Changing a nanobody against a bacterial DNA repair methyltransferase

The surface our binder covers is made of two helical stretches and the loops around them, with greasy side chains lying among polar and charged ones. It belongs to a bacterial methylated-DNA--protein-cysteine methyltransferase, and the binder is a nanobody of 122 residues. Every structure and every effect on binding here comes from computation, not experiment.

The target: MTSIYTQNYQSPLGEIVIASDGTAITGLWLVGQRHFDIELEGCITDKDLPIFDEVSHWLDIYFTGNNPGEIPAVRMNGTPFQLEVWHILQTIPYGKLITYREVAELIAKKRGITKMSARAVGNAVGRNPVSILVPCHRVVGSDGKMTGYACGIERKVKLLKLENAL

The starting nanobody: QVQLVESGGGVVQAGGSLRLSCAASGSIDSIFIWAWYRQAPGNVRRLVAAILPSLGFANYEDSVRGRFTISRDNAENTVSLQMNSLKPEDTAIYYCNVKQTDPDTGVWRGSWGQGTQVTVSS

In silico complex, binder last:
Amino acid sequence: MTSIYTQNYQSPLGEIVIASDGTAITGLWLVGQRHFDIELEGCITDKDLPIFDEVSHWLDIYFTGNNPGEIPAVRMNGTPFQLEVWHILQTIPYGKLITYREVAELIAKKRGITKMSARAVGNAVGRNPVSILVPCHRVVGSDGKMTGYACGIERKVKLLKLENAL
Amino acid sequence: QVQLVESGGGVVQAGGSLRLSCAASGSIDSIFIWAWYRQAPGNVRRLVAAILPSLGFANYEDSVRGRFTISRDNAENTVSLQMNSLKPEDTAIYYCNVKQTDPDTGVWRGSWGQGTQVTVSS
């Protein structure tokens, strides 16, 4: 039975809950976001783990408005489609954006189909269990509208302004 | 375990070109991203370019877009970075990086080469 550990991190955007299996980050959520899918009662809190020190250091740099570089180790579970979308997110540099339509077009081209739903991409992006480290906030609508973010549009805009991406 | 060996670094005048290469060996089947990072003195390693072989998709930091091209050779298990129109600000140690899923644990892990120096003189 694998234990799940959690630690809170205080950020300028509010409290963050970080989850780990002991060696890799398995979740990062802003309190109040959608798809905060963890049962905290069964988790071990306040355990000193090297991975929590690593992610806290990364977040410290990030929230000063600097690019922290490579993310800590993460473990992500999902459907093949979700993983494909989340892999694309890992290619988006700090301060750069991609559109839901662009992601959908990449997947459609690969699969040899004429059209992939941008809504399906949006659902996969919103199901990202490791916010900020896996940069779902860097995916935006093609019409310039800030739409669809698990943490809400206000927090998405704040993250993008922090990165000078707006 | 993945081993990465970079080559192709060196000294070049501004406006010149270099081609970096990175050969991977070992447990390479689960690699989902091949990337180049660079590190200027006093800074962290920062992403320059990444390629997602499953989609044939490459992404670049803005300062190199249009000048650098990342490419993947499946047969040789290599990734290359063609660097054109080089500028003094491109001077850095360039590191090959791969991201892969550990087949036993499911963890996404990065592996790094030792780095190759690129120096662009004005």

Numbering runs sequentially along each chain, without an antibody scheme. Each variant changes the baseline, meaning the best nanobody so far, and is compared with it.

We begin with L52V in CDR2, where the leucine rests against the target's helical residues H87 and I88. L52V is predicted to be unfavorable for binding. Valine loses I88 and only grazes the target's H87 and T91, so it is probably too short to fill this space.

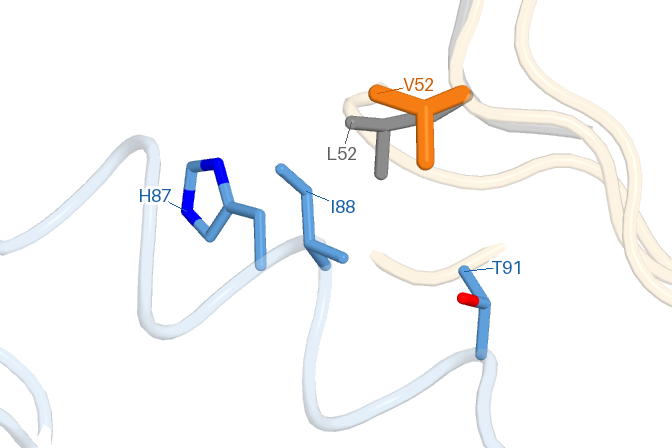
L52V beside target H87, I88 and T91, with the old side chain gray, the new one orange and target residues blue. Throughout, dashed lines are the polar contacts of just the one model drawn; the discussion ignores those that don't recur across predictions.

Next come S54D and V107T together. The backbone of S54, in CDR2, hydrogen-bonds to target K110, while V107, in CDR3, lies on target A24 and R75. Here is the call for the pair: predicted binding is down. The hydrogen bond goes, and both new residues make only glancing contact. An acid near a lysine evidently does not guarantee a salt bridge, though either change could be responsible.

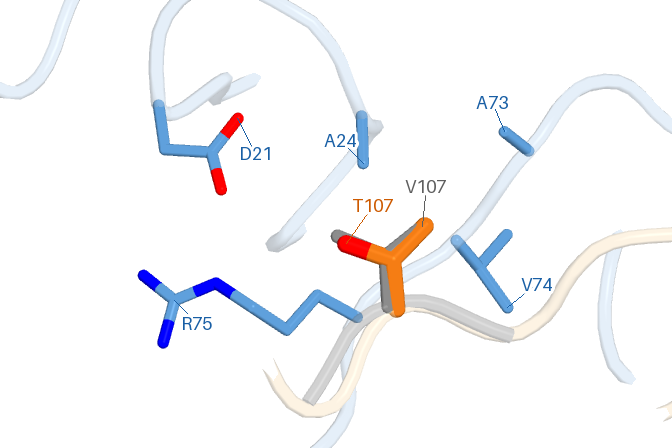
V107T with target A24, A73, V74 and R75.

W108L changes a CDR3 tryptophan that spreads across the target's V74, M76, W86, H87 and Q90. Grafting it onto the baseline loosens the modelled grip. Leucine keeps the packing and the backbone-to-backbone hydrogen bond with V74 but gives up the rest, apparently with nothing to compensate.

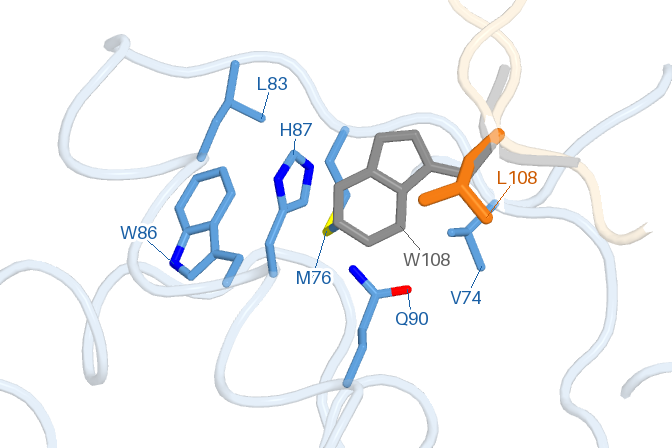
W108L among target V74, M76, W86, H87 and Q90.

Now take S54Q alone, at the serine whose backbone bonds to target K110. This change is expected to weaken the complex greatly. The variant has no reliable placement on the target, so its contacts cannot tell us why.

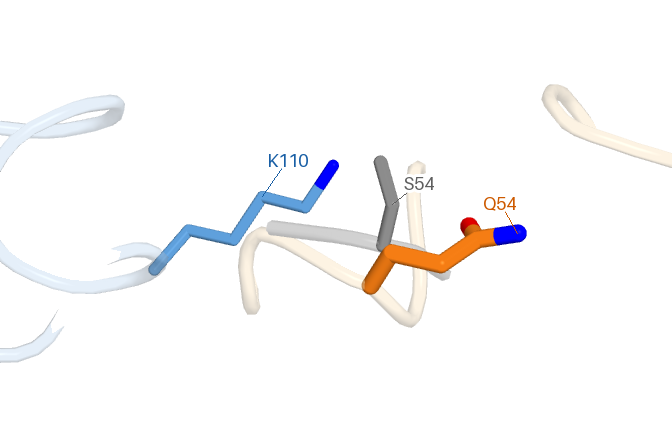
S54Q beside target K110.

V107A trims the valine lying on target A24 and R75. It is predicted to be neutral for binding, and we keep the baseline. Alanine merely brushes these residues and V74, which suggests that the valine's packing contributes little.

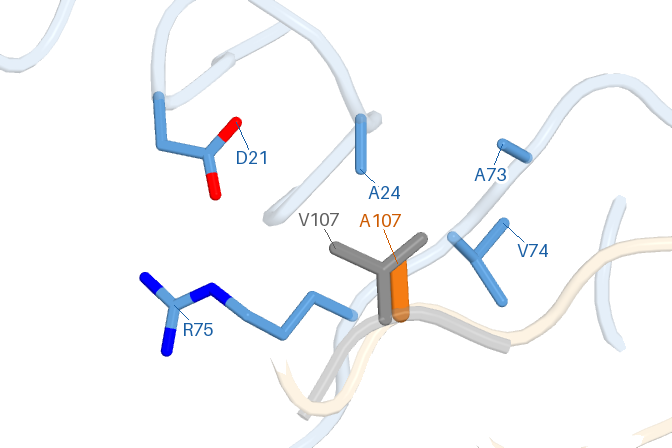
V107A with target A24, V74 and R75.

S54A and L55I alter neighbors in CDR2, where the serine bonds to target K110 and the leucine leans on target I88 and K110. The computed call is that binding is sharply down. Alanine loses the hydrogen bond, and isoleucine trades I88 for target L106. Since that bond comes from the backbone, its loss may reflect a shifted loop, but we cannot separate the two changes.

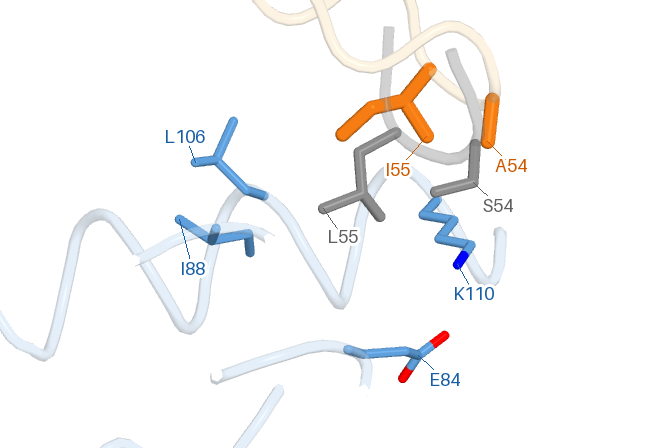
S54A and L55I near target I88, L106 and K110.

Back in CDR3, V107I and W108I replace the valine on target A24 and R75 and the tryptophan reaching from target V74 to Q90. Adding them improves the predicted grip, and both are carried forward. I107 extends to target T23, while I108 holds only V74, backbone bond included. Elsewhere, the binder's N59 and N97 gain hydrogen bonds to target T91 and E70, respectively. Leucine at 108 keeps the same contacts yet fares poorly, so the gain may come from I107, the new bonds, or isoleucine's preference for an extended backbone.

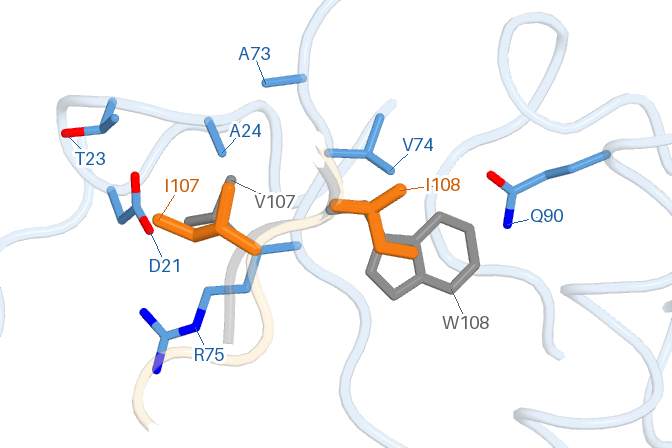
V107I and W108I with target T23, A24, V74, R75 and Q90.

On this baseline we try F32E and G110R. F32, in CDR1, sits against target H87, and G110, in CDR3, just reaches target E70. The pair is predicted to be strongly unfavorable. Yet E32 hydrogen-bonds to H87, and R110 makes a salt bridge with E70 and bonds to the backbone of target I71. The binder's N97 and W112, however, lose their bonds to E70, while its Y37 gains one. The arginine may disrupt an existing network, or the glutamate may be costly to bury.

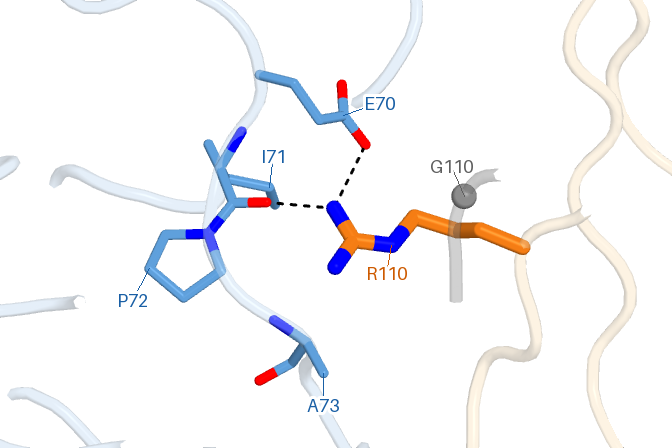
G110R beside target E70, I71, P72 and A73.

Consider F57H with D104E. F57, in CDR2, now covers target I98 and L106, whereas D104, in CDR3, has no lasting contact. Here the call is that predicted binding is down. Histidine keeps L106 but loses I98, and E104 still finds no steady partner. A smaller, more polar ring on a greasy patch is the likelier cause.

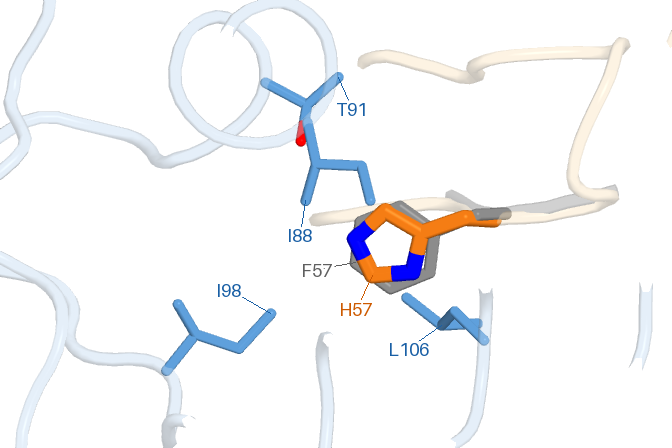
F57H near target I88, T91, I98 and L106.

F32L and I33V shrink adjacent CDR1 residues, the first lying on target H87, the second on target Q90 and T91. Together they loosen the modelled grip considerably. L32 still meets H87, but V33 loses Q90, and the binder's I108 no longer packs against target V74. Lost reach at 33 is a plausible reason, though it is not tested alone here.

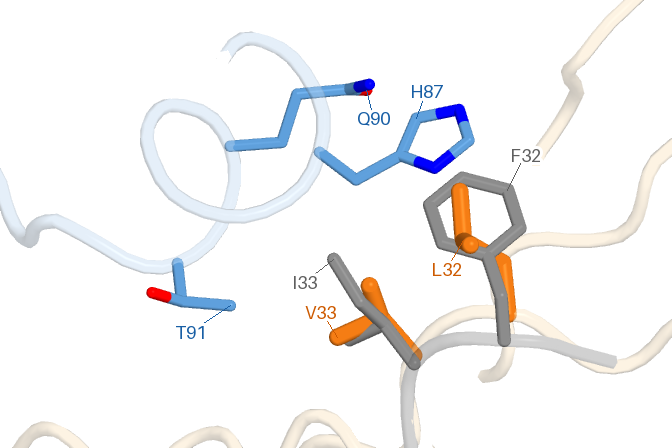
F32L and I33V with target H87, Q90 and T91.

Then we have L52Y and G106V. The leucine rests on target H87 and I88, and the CDR3 glycine skims target V74, R75 and M76. Note that this pair is expected to weaken the complex severely. No dependable bound arrangement emerges. Both changes add bulk, so crowding is possible, but that is a guess.

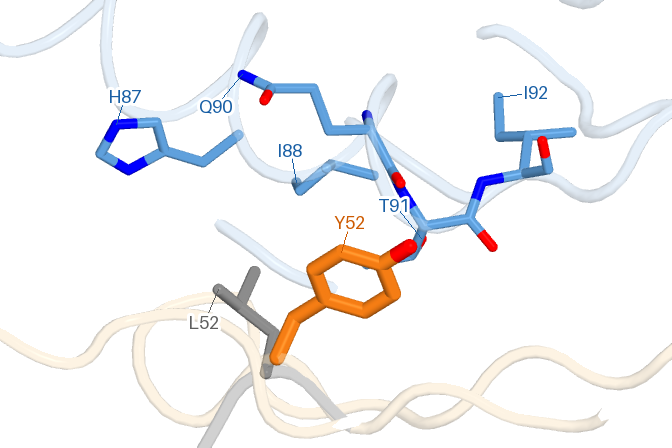
L52Y laid onto the earlier design's pose, near target H87, I88 and T91.

T101K changes a CDR3 threonine in faint contact with target H87. It is predicted to be favorable for binding, and it joins the baseline. Lysine only brushes the target's L83 and H87, with no salt bridge, so the contacts do not really explain the gain.

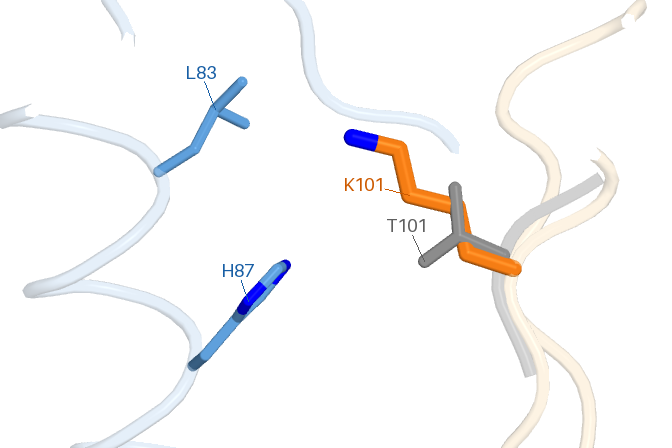
T101K beside target L83 and H87.

N59D and N97Q replace two asparagines. N59, in CDR2, hydrogen-bonds to the backbone and side chain of target T91 and touches target P93; N97, in CDR3, bonds to target E70. The computed call has binding far down. The variant cannot be placed with confidence. Aspartate lacks asparagine's side-chain hydrogen-bond donor, and glutamine holds its amide farther out, so either could spoil a precise fit.

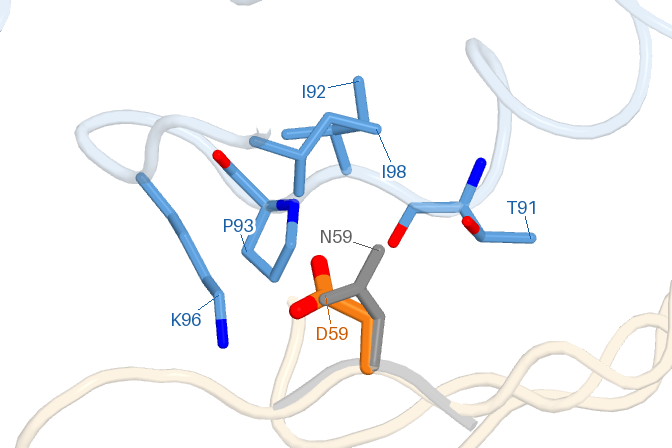
N59D laid onto the earlier design's pose, near target T91, P93 and K96.

F32I and P53V change the phenylalanine on target H87 and a CDR2 proline with no consistent contact. Grafting them onto the baseline tightens its predicted grip, and we keep both. I32 still lies on H87, and V53 gains no steady partner. The contacts leave the benefit unexplained; a subtle change in loop shape is one possibility.

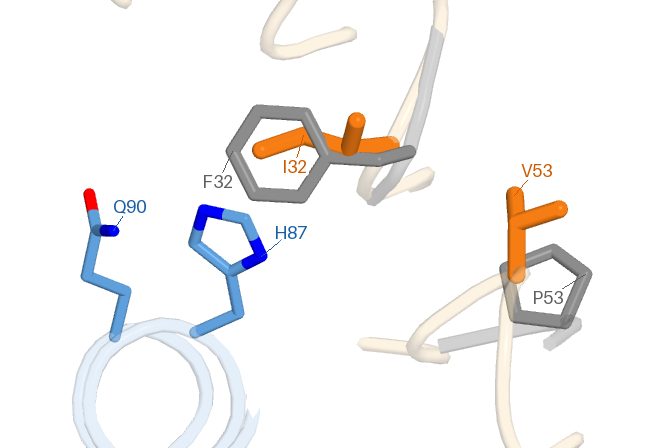
F32I and P53V, shown with target H87 and Q90.

I33S puts serine in place of the isoleucine on target Q90 and T91. It is expected to weaken the complex greatly. Serine holds neither residue, and the binder's Y60 loses a backbone hydrogen bond to target K96. Taken with the earlier valine, this suggests that position 33 needs isoleucine's nonpolar bulk.

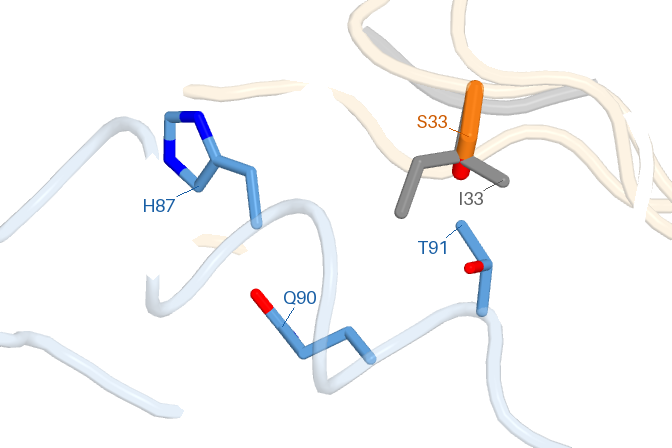
I33S with target H87, Q90 and T91.

Now take W34Y with K101I. W34, in CDR1, has no regular partner on the target, and K101 grazes target L83 and H87. The pair is predicted to be neutral, so the baseline stands. Neither new residue makes lasting contact, and the binder's N59 loses a hydrogen bond to target K96. Unless the changes offset each other, a positive charge at 101 seems dispensable.

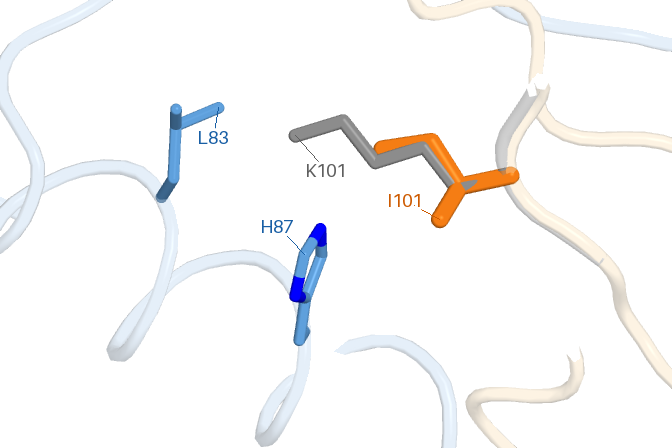
K101I near target L83 and H87.

The best design overall therefore carries F32I, P53V, T101K, V107I and W108I. It is predicted to bind far better than the start, with a confidently modelled interface.

Its sequence: QVQLVESGGGVVQAGGSLRLSCAASGSIDSIIIWAWYRQAPGNVRRLVAAILVSLGFANYEDSVRGRFTISRDNAENTVSLQMNSLKPEDTAIYYCNVKQKDPDTGIIRGSWGQGTQVTVSS

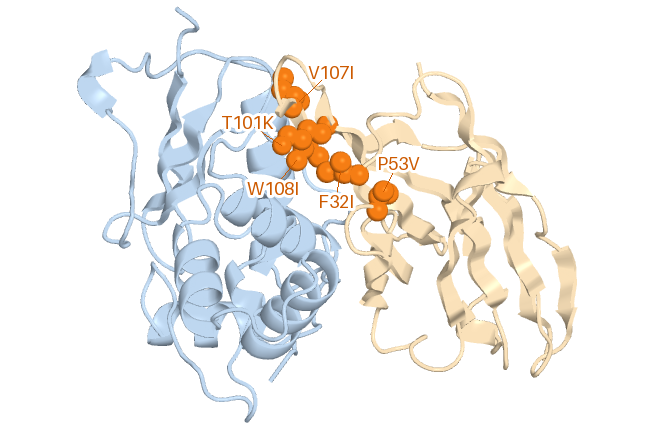
The whole final complex, with the target pale blue, the binder pale orange and side chains that differ from the start as orange spheres.

So what does this target want? Over its helical face, from H87 to T91 and across to L106, the predictions favor fitted nonpolar side chains: the binder's I32, I33, L52, L55 and F57. The evidence is cleanest at 33 and 52, where single changes to smaller residues cost predicted binding. By the target's A24, V74 and R75, they favor isoleucines at binder positions 107 and 108 as a pair, with the backbone bond to V74 intact. They also prefer lysine to threonine at 101, and V53 together with I32, for reasons that remain unclear.

Around this core, the predictions favor preserving the polar contacts: binder S54 with target K110, binder N59 with target T91, and binder N97, K99 and W112 with target E70. They argue against replacing S54, putting leucine alone at 108, and, less certainly because those changes come in pairs, adding charge at 32, 59 or 110. A new salt bridge has to be weighed against the contacts it displaces.